Scientist: The target is a phosphopantetheine-binding protein from Actinomycetes: MKNSSKIDMPPETKPDPIGSTVIQAWTEVLGSPPDGPETNFFDFGGHSTAAMRMITRLRARWDTEVPIRLIFEHPVLADFIAAARRLVAATSTEEPA

The starting design is an 83-residue minibinder: MSEEAKRALRRWIRAARRHIRPDEESMEALSRAIFAAVREARKNPSPATEEALDILYDALEAAWSGEEGFESYVERIERLLSQ

Structure prediction before any mutation:
Amino acid sequence: MKNSSKIDMPPETKPDPIGSTVIQAWTEVLGSPPDGPETNFFDFGGHSTAAMRMITRLRARWDTEVPIRLIFEHPVLADFIAAARRLVAATSTEEPA
Amino acid sequence: MSEEAKRALRRWIRAARRHIRPDEESMEALSRAIFAAVREARKNPSPATEEALDILYDALEAAWSGEEGFESYVERIERLLSQ
């Protein structure tokens, strides 16, 4: 029954590929999953090299030019995910009418 | 720019001049300079601080990718600091 429920908590956000992808990338570069939405990347063992590795993974996954400033200006997980959602929405051609 | 931000930028320049290719020391110094510039831009927005941020993010990108011309970003920051 347990197949890859990456985030079990909020059912309305279970199809959140942005948040799930971010959490996976953080886990890969930090070596452990974040403690929660208030985890700060640079306080949780993140370094500039790890930040670059994370951004590079996200660029490939989203086929979007994720700016490196995103993690330096939004180092807290929840803030980063929110900024990433806005970035991906803005770089998808048109905004919803 | 604040003296804190200027010190962080000078520290990055010294580290970068020792290592043309990216290494952990120069990348760490660059990150510290970026954080100082972000704090400055939030407290005291200015064209100089925004320019420094743009240069630093471009330099970090270039150092990570191993692009030629990394030293031009060092020179741009040096000019900014000498004003």

How does it sit?

Colleague: The structures and outcomes here are computed predictions, plausible but unmeasured. From the binder's second helix, I34 and F35 lie against target F72, M27 and S31 hydrogen-bond to target S48, and R42 bonds to target E73's backbone. From its third, Y57, L60 and W64 cover a surface including target M52, I68 and F72, while D54 and E61 form salt bridges with target R69 and R59, respectively.

Scientist: Is E61I harmful or helpful to the complex?

Colleague: Very harmful, by prediction. Isoleucine touches target I68 but gives up the salt bridge to R59, and binder W64 loses its hydrogen bond to target T56. Greasy contact seems a poor substitute for the charge pair.

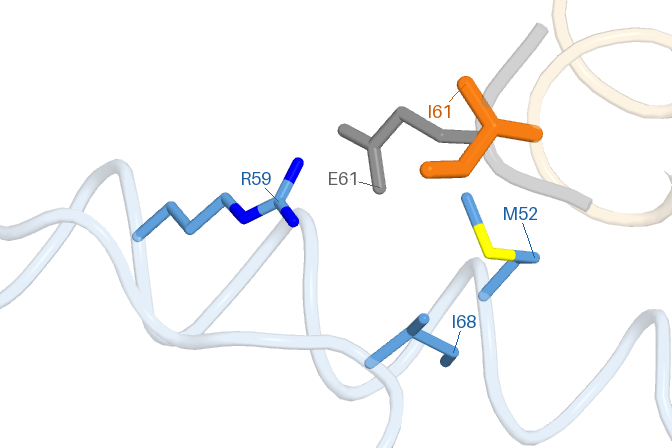
E61I near target M52, R59 and I68, with the old side chain gray, the new one orange and target residues blue. Here and below, any dashes link polar atoms that lie close in one sampled model; the text follows the consensus of the predictions, so the two can differ.

Scientist: I need a binder at least as good as the parent, the best design so far. Does I34N with L53Q clear that bar?

Colleague: No, it is predicted to fall far short. I34 rests on target F72 and L53 grazes target R69; with both made polar, the model cannot place the binder reliably. Lost hydrophobic packing could be responsible, at either position.

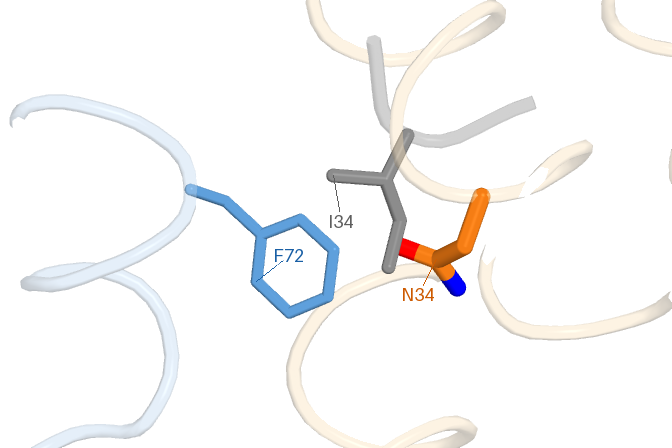
I34N near target F72, with the variant laid onto the parent's pose.

Scientist: True or false: F35Y with W64M would favor binding.

Colleague: False; the pair is expected to disfavor it. Tyrosine does not keep F35's hold on target F42 and F72. Methionine retains only target M52, whereas tryptophan also reaches T49, R53 and T56. Either loss could matter.

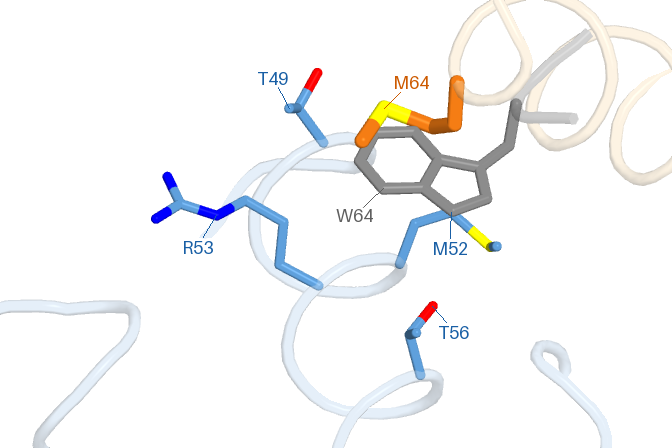
W64M near target T49, M52, R53 and T56.

Scientist: Would the binder bind better or worse after I34L?

Colleague: Worse, the model says. Both isomers lean on target F72, so the contacts don't explain it.

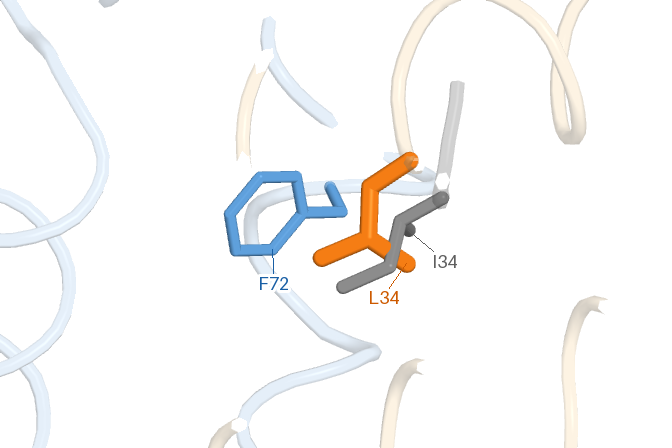
I34L beside target F72.

Scientist: Is E24L with E61L worth it?

Colleague: Probably not; predicted binding falls sharply. Position 24 loses a glancing touch on target T49. L61 only brushes target M52 and I68, and the R59 salt bridge and W64's bond to T56 vanish, echoing E61I.

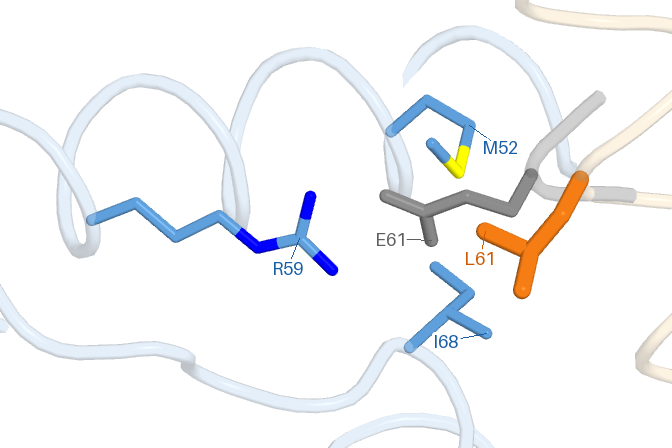
E61L near target M52, R59 and I68.

Scientist: Is S31E with F35H harmful or helpful?

Colleague: Helpful, in the prediction. Serine bonds to target S48 and touches F72; glutamate lies along target H47 and S48 and bonds to the S48 backbone, although binder M27 loses its own bond to S48. Histidine keeps phenylalanine's contacts with target F42 and F72. A carboxylate may suit the exposed backbone NH groups where a target helix begins, but the credit can't be divided. This design becomes the parent.

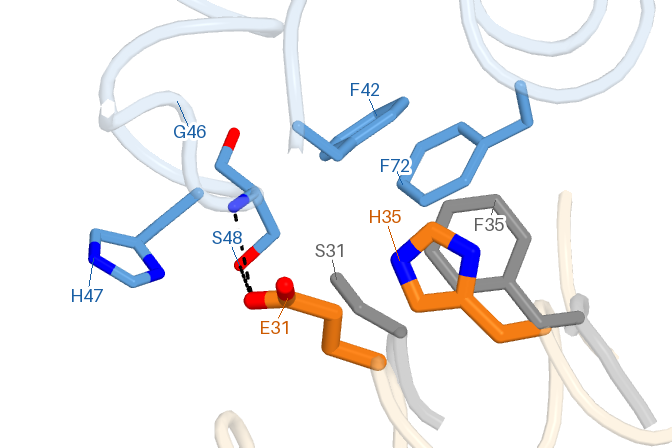
S31E and F35H near target F42, G46, H47, S48 and F72.

Scientist: Does V38L with L60A at least match the new parent?

Colleague: No, it is computed to fall short. L38 gains firmer contact with target F72. However, L60 nestles among target S48, M52, I68 and F72, while alanine just skims M52 and I68, and binder Y57 also leaves I68. An underfilled interface is a likely cause.

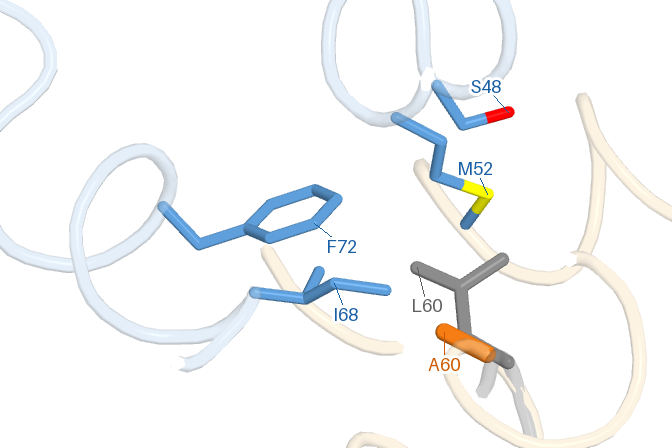
L60A near target S48, M52, I68 and F72.

Scientist: True or false: L60Y would favor binding.

Colleague: False; predicted binding weakens. Tyrosine keeps target M52, I68 and F72 and adds a hydrogen bond to the S48 backbone, and neighboring binder residues gain contacts too. None of that explains the loss, though leucine may simply be the right size.

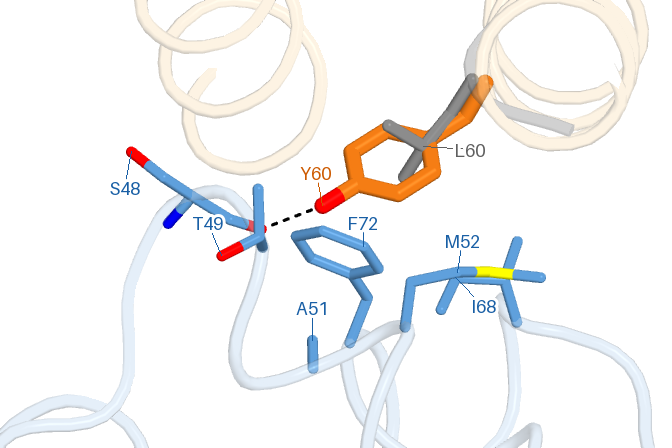
L60Y near target S48, T49, A51, M52, I68 and F72.

Scientist: Better or worse after E31V with E61K?

Colleague: Much worse, by prediction, and no dependable arrangement emerges. Valine's side chain cannot hydrogen-bond to target S48, and lysine would bring a positive charge toward target R59. Both could contribute.

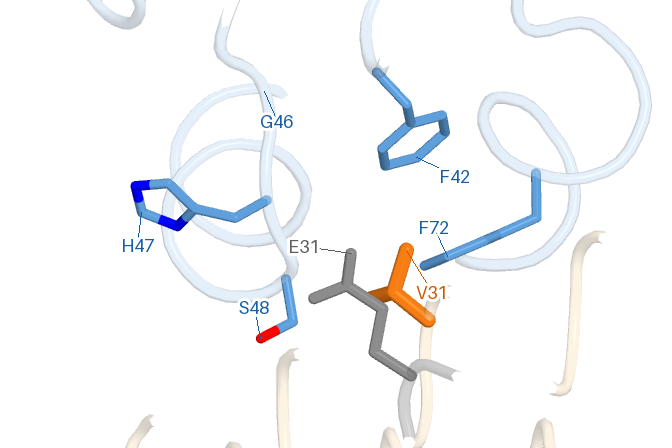
E31V near target F42, G46, H47, S48 and F72.

Scientist: I'm thinking about W64F. Worth it?

Colleague: Not for binding; little change is expected. In this parent, tryptophan lies on target M52 and R53. Phenylalanine shifts to S48, T49 and M52, while binder L60 loses M52. Either aromatic ring apparently serves, and the parent keeps W64.

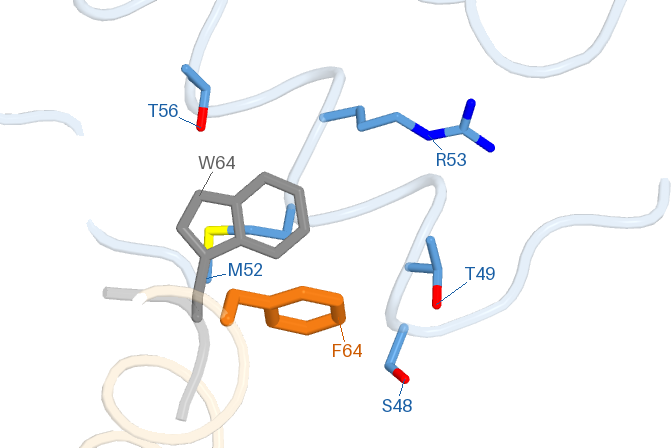
W64F near target S48, T49, M52, R53 and T56.

Scientist: Does E31D with Y57F harm or help?

Colleague: It harms the modelled complex. The shorter aspartate still bonds to target S48 but no longer reaches H47. Phenylalanine stays on target I68, R69 and F72 but lacks the hydroxyl that bonds to E73. A new bond from binder R42 to target F72's backbone evidently doesn't compensate.

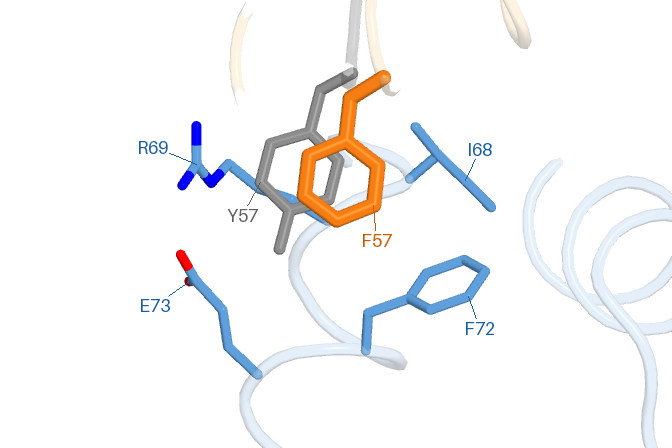
Y57F near target I68, R69, F72 and E73.

Scientist: Is E31M at least as good as the parent?

Colleague: No, its predicted binding is weaker. Methionine touches target S48 and F72 but gives up H47 and the bond to the S48 backbone. This isolated change suggests that glutamate's polar end matters.

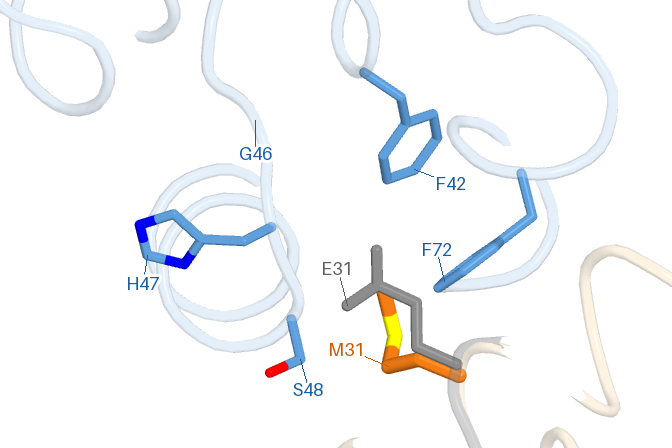
E31M near target F42, G46, H47, S48 and F72.

Scientist: True or false: Y57F with E61M would favor binding.

Colleague: False; a decline is predicted. F57 keeps target R69 and F72 but loses I68 and E73. M61 settles against target M52 and I68 without the R59 salt bridge. Both changes remove a polar link, so neither alone takes the blame.

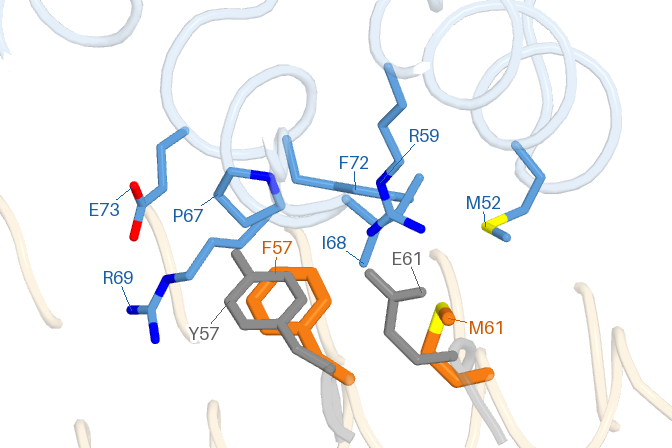
Y57F and E61M near target M52, R59, P67, I68, R69, F72 and E73.

Scientist: Would binding be better or worse after D54R?

Colleague: Neither; it is predicted to be similar. The salt bridge to target R69 gives way to a passing touch between arginines. That bridge seems dispensable, perhaps because water weakens exposed charge pairs. The parent keeps D54.

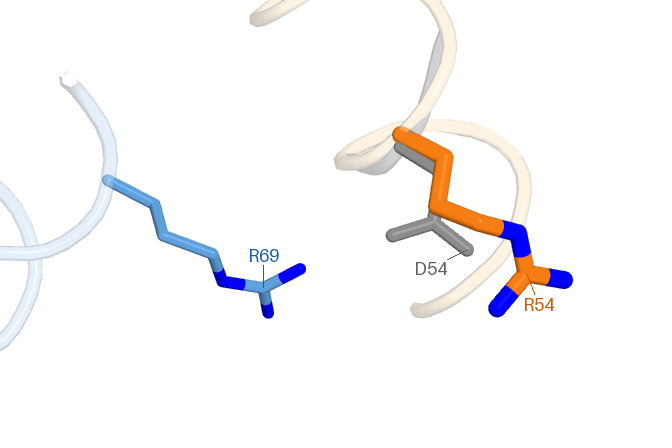
D54R beside target R69.

Scientist: Is R42N with L53F worth trying?

Colleague: Probably not; a steep drop in binding is predicted, with no trustworthy placement on the target. Asparagine may be too short for arginine's bond to target E73's backbone, and phenylalanine could crowd a spot where leucine only grazes E73.

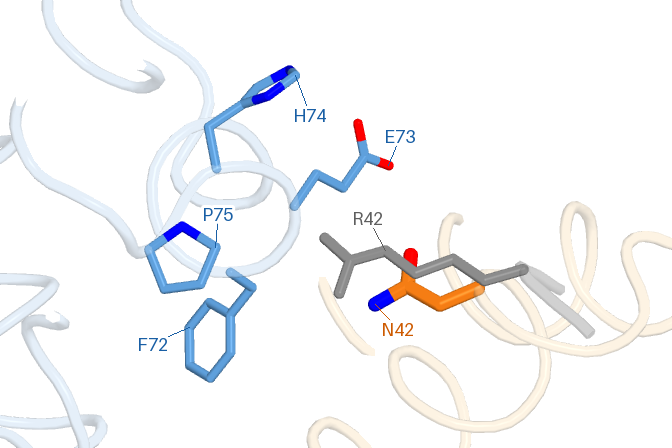
R42N near target F72, E73, H74 and P75.

Scientist: Is D23N harmful or helpful?

Colleague: Helpful, according to the model. Neither residue at this binder loop position makes lasting contact with the target, so the interface offers no explanation. Removing the charge might act indirectly. This design is now the parent.

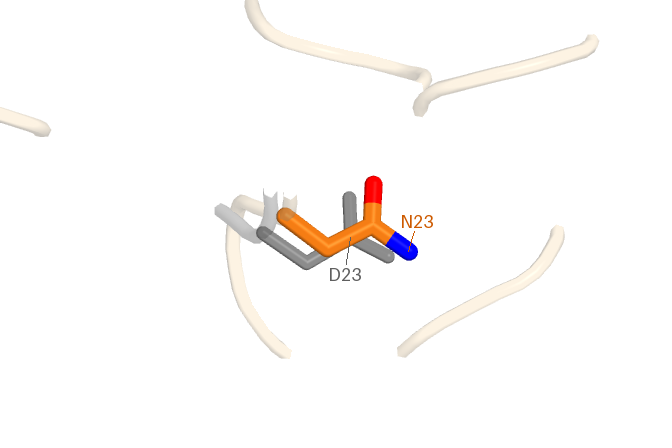
D23N, with no target residue close enough to be drawn.

Scientist: With N23 in place, does E31M match the parent?

Colleague: No, it is again predicted to fall short. Methionine now touches target F42, H47, S48 and F72, and binder W64 gains target T49, but the bond to the S48 backbone is gone. Broader contact apparently doesn't replace it.

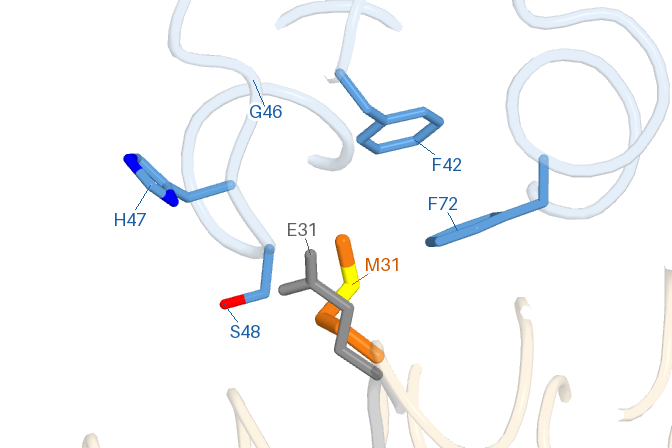
E31M near target F42, G46, H47, S48 and F72.

Scientist: Which design is best overall?

Colleague: The one carrying D23N, S31E and F35H, predicted to bind far better than the start, with a confidently modelled interface: MSEEAKRALRRWIRAARRHIRPNEESMEALERAIHAAVREARKNPSPATEEALDILYDALEAAWSGEEGFESYVERIERLLSQ

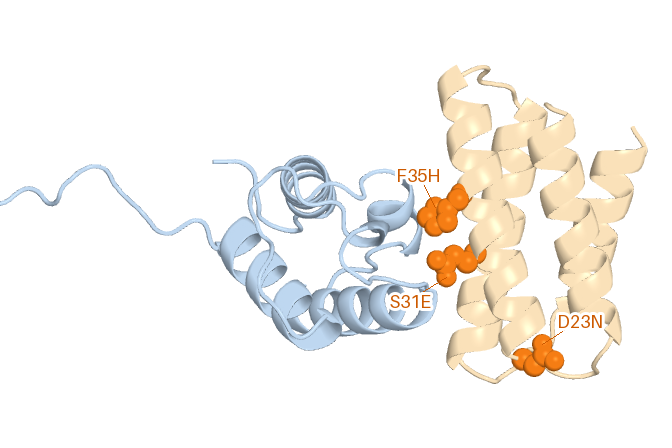
The final complex, with the target pale blue, the binder pale orange and side chains that differ from the start as orange spheres.

Scientist: What does this target want from a binder?

Colleague: The predictions favor a snug cover over target M52, I68 and F72. On the binder, that means isoleucine at 34, leucine at 60 and an aromatic ring at 64, with histidine at 35 against target F42 and F72. Around that, they favor glutamate at 31 for target S48's backbone and glutamate at 61 for target R59. Binder Y57 and R42, both bonding to target E73, look worth keeping, though they are only ever changed in pairs with other positions. Asparagine is preferred over aspartate at 23, while 54 tolerates a charge reversal. The predictions argue against trading either glutamate for a hydrophobic residue, resizing L60, or assuming that more contact means tighter binding.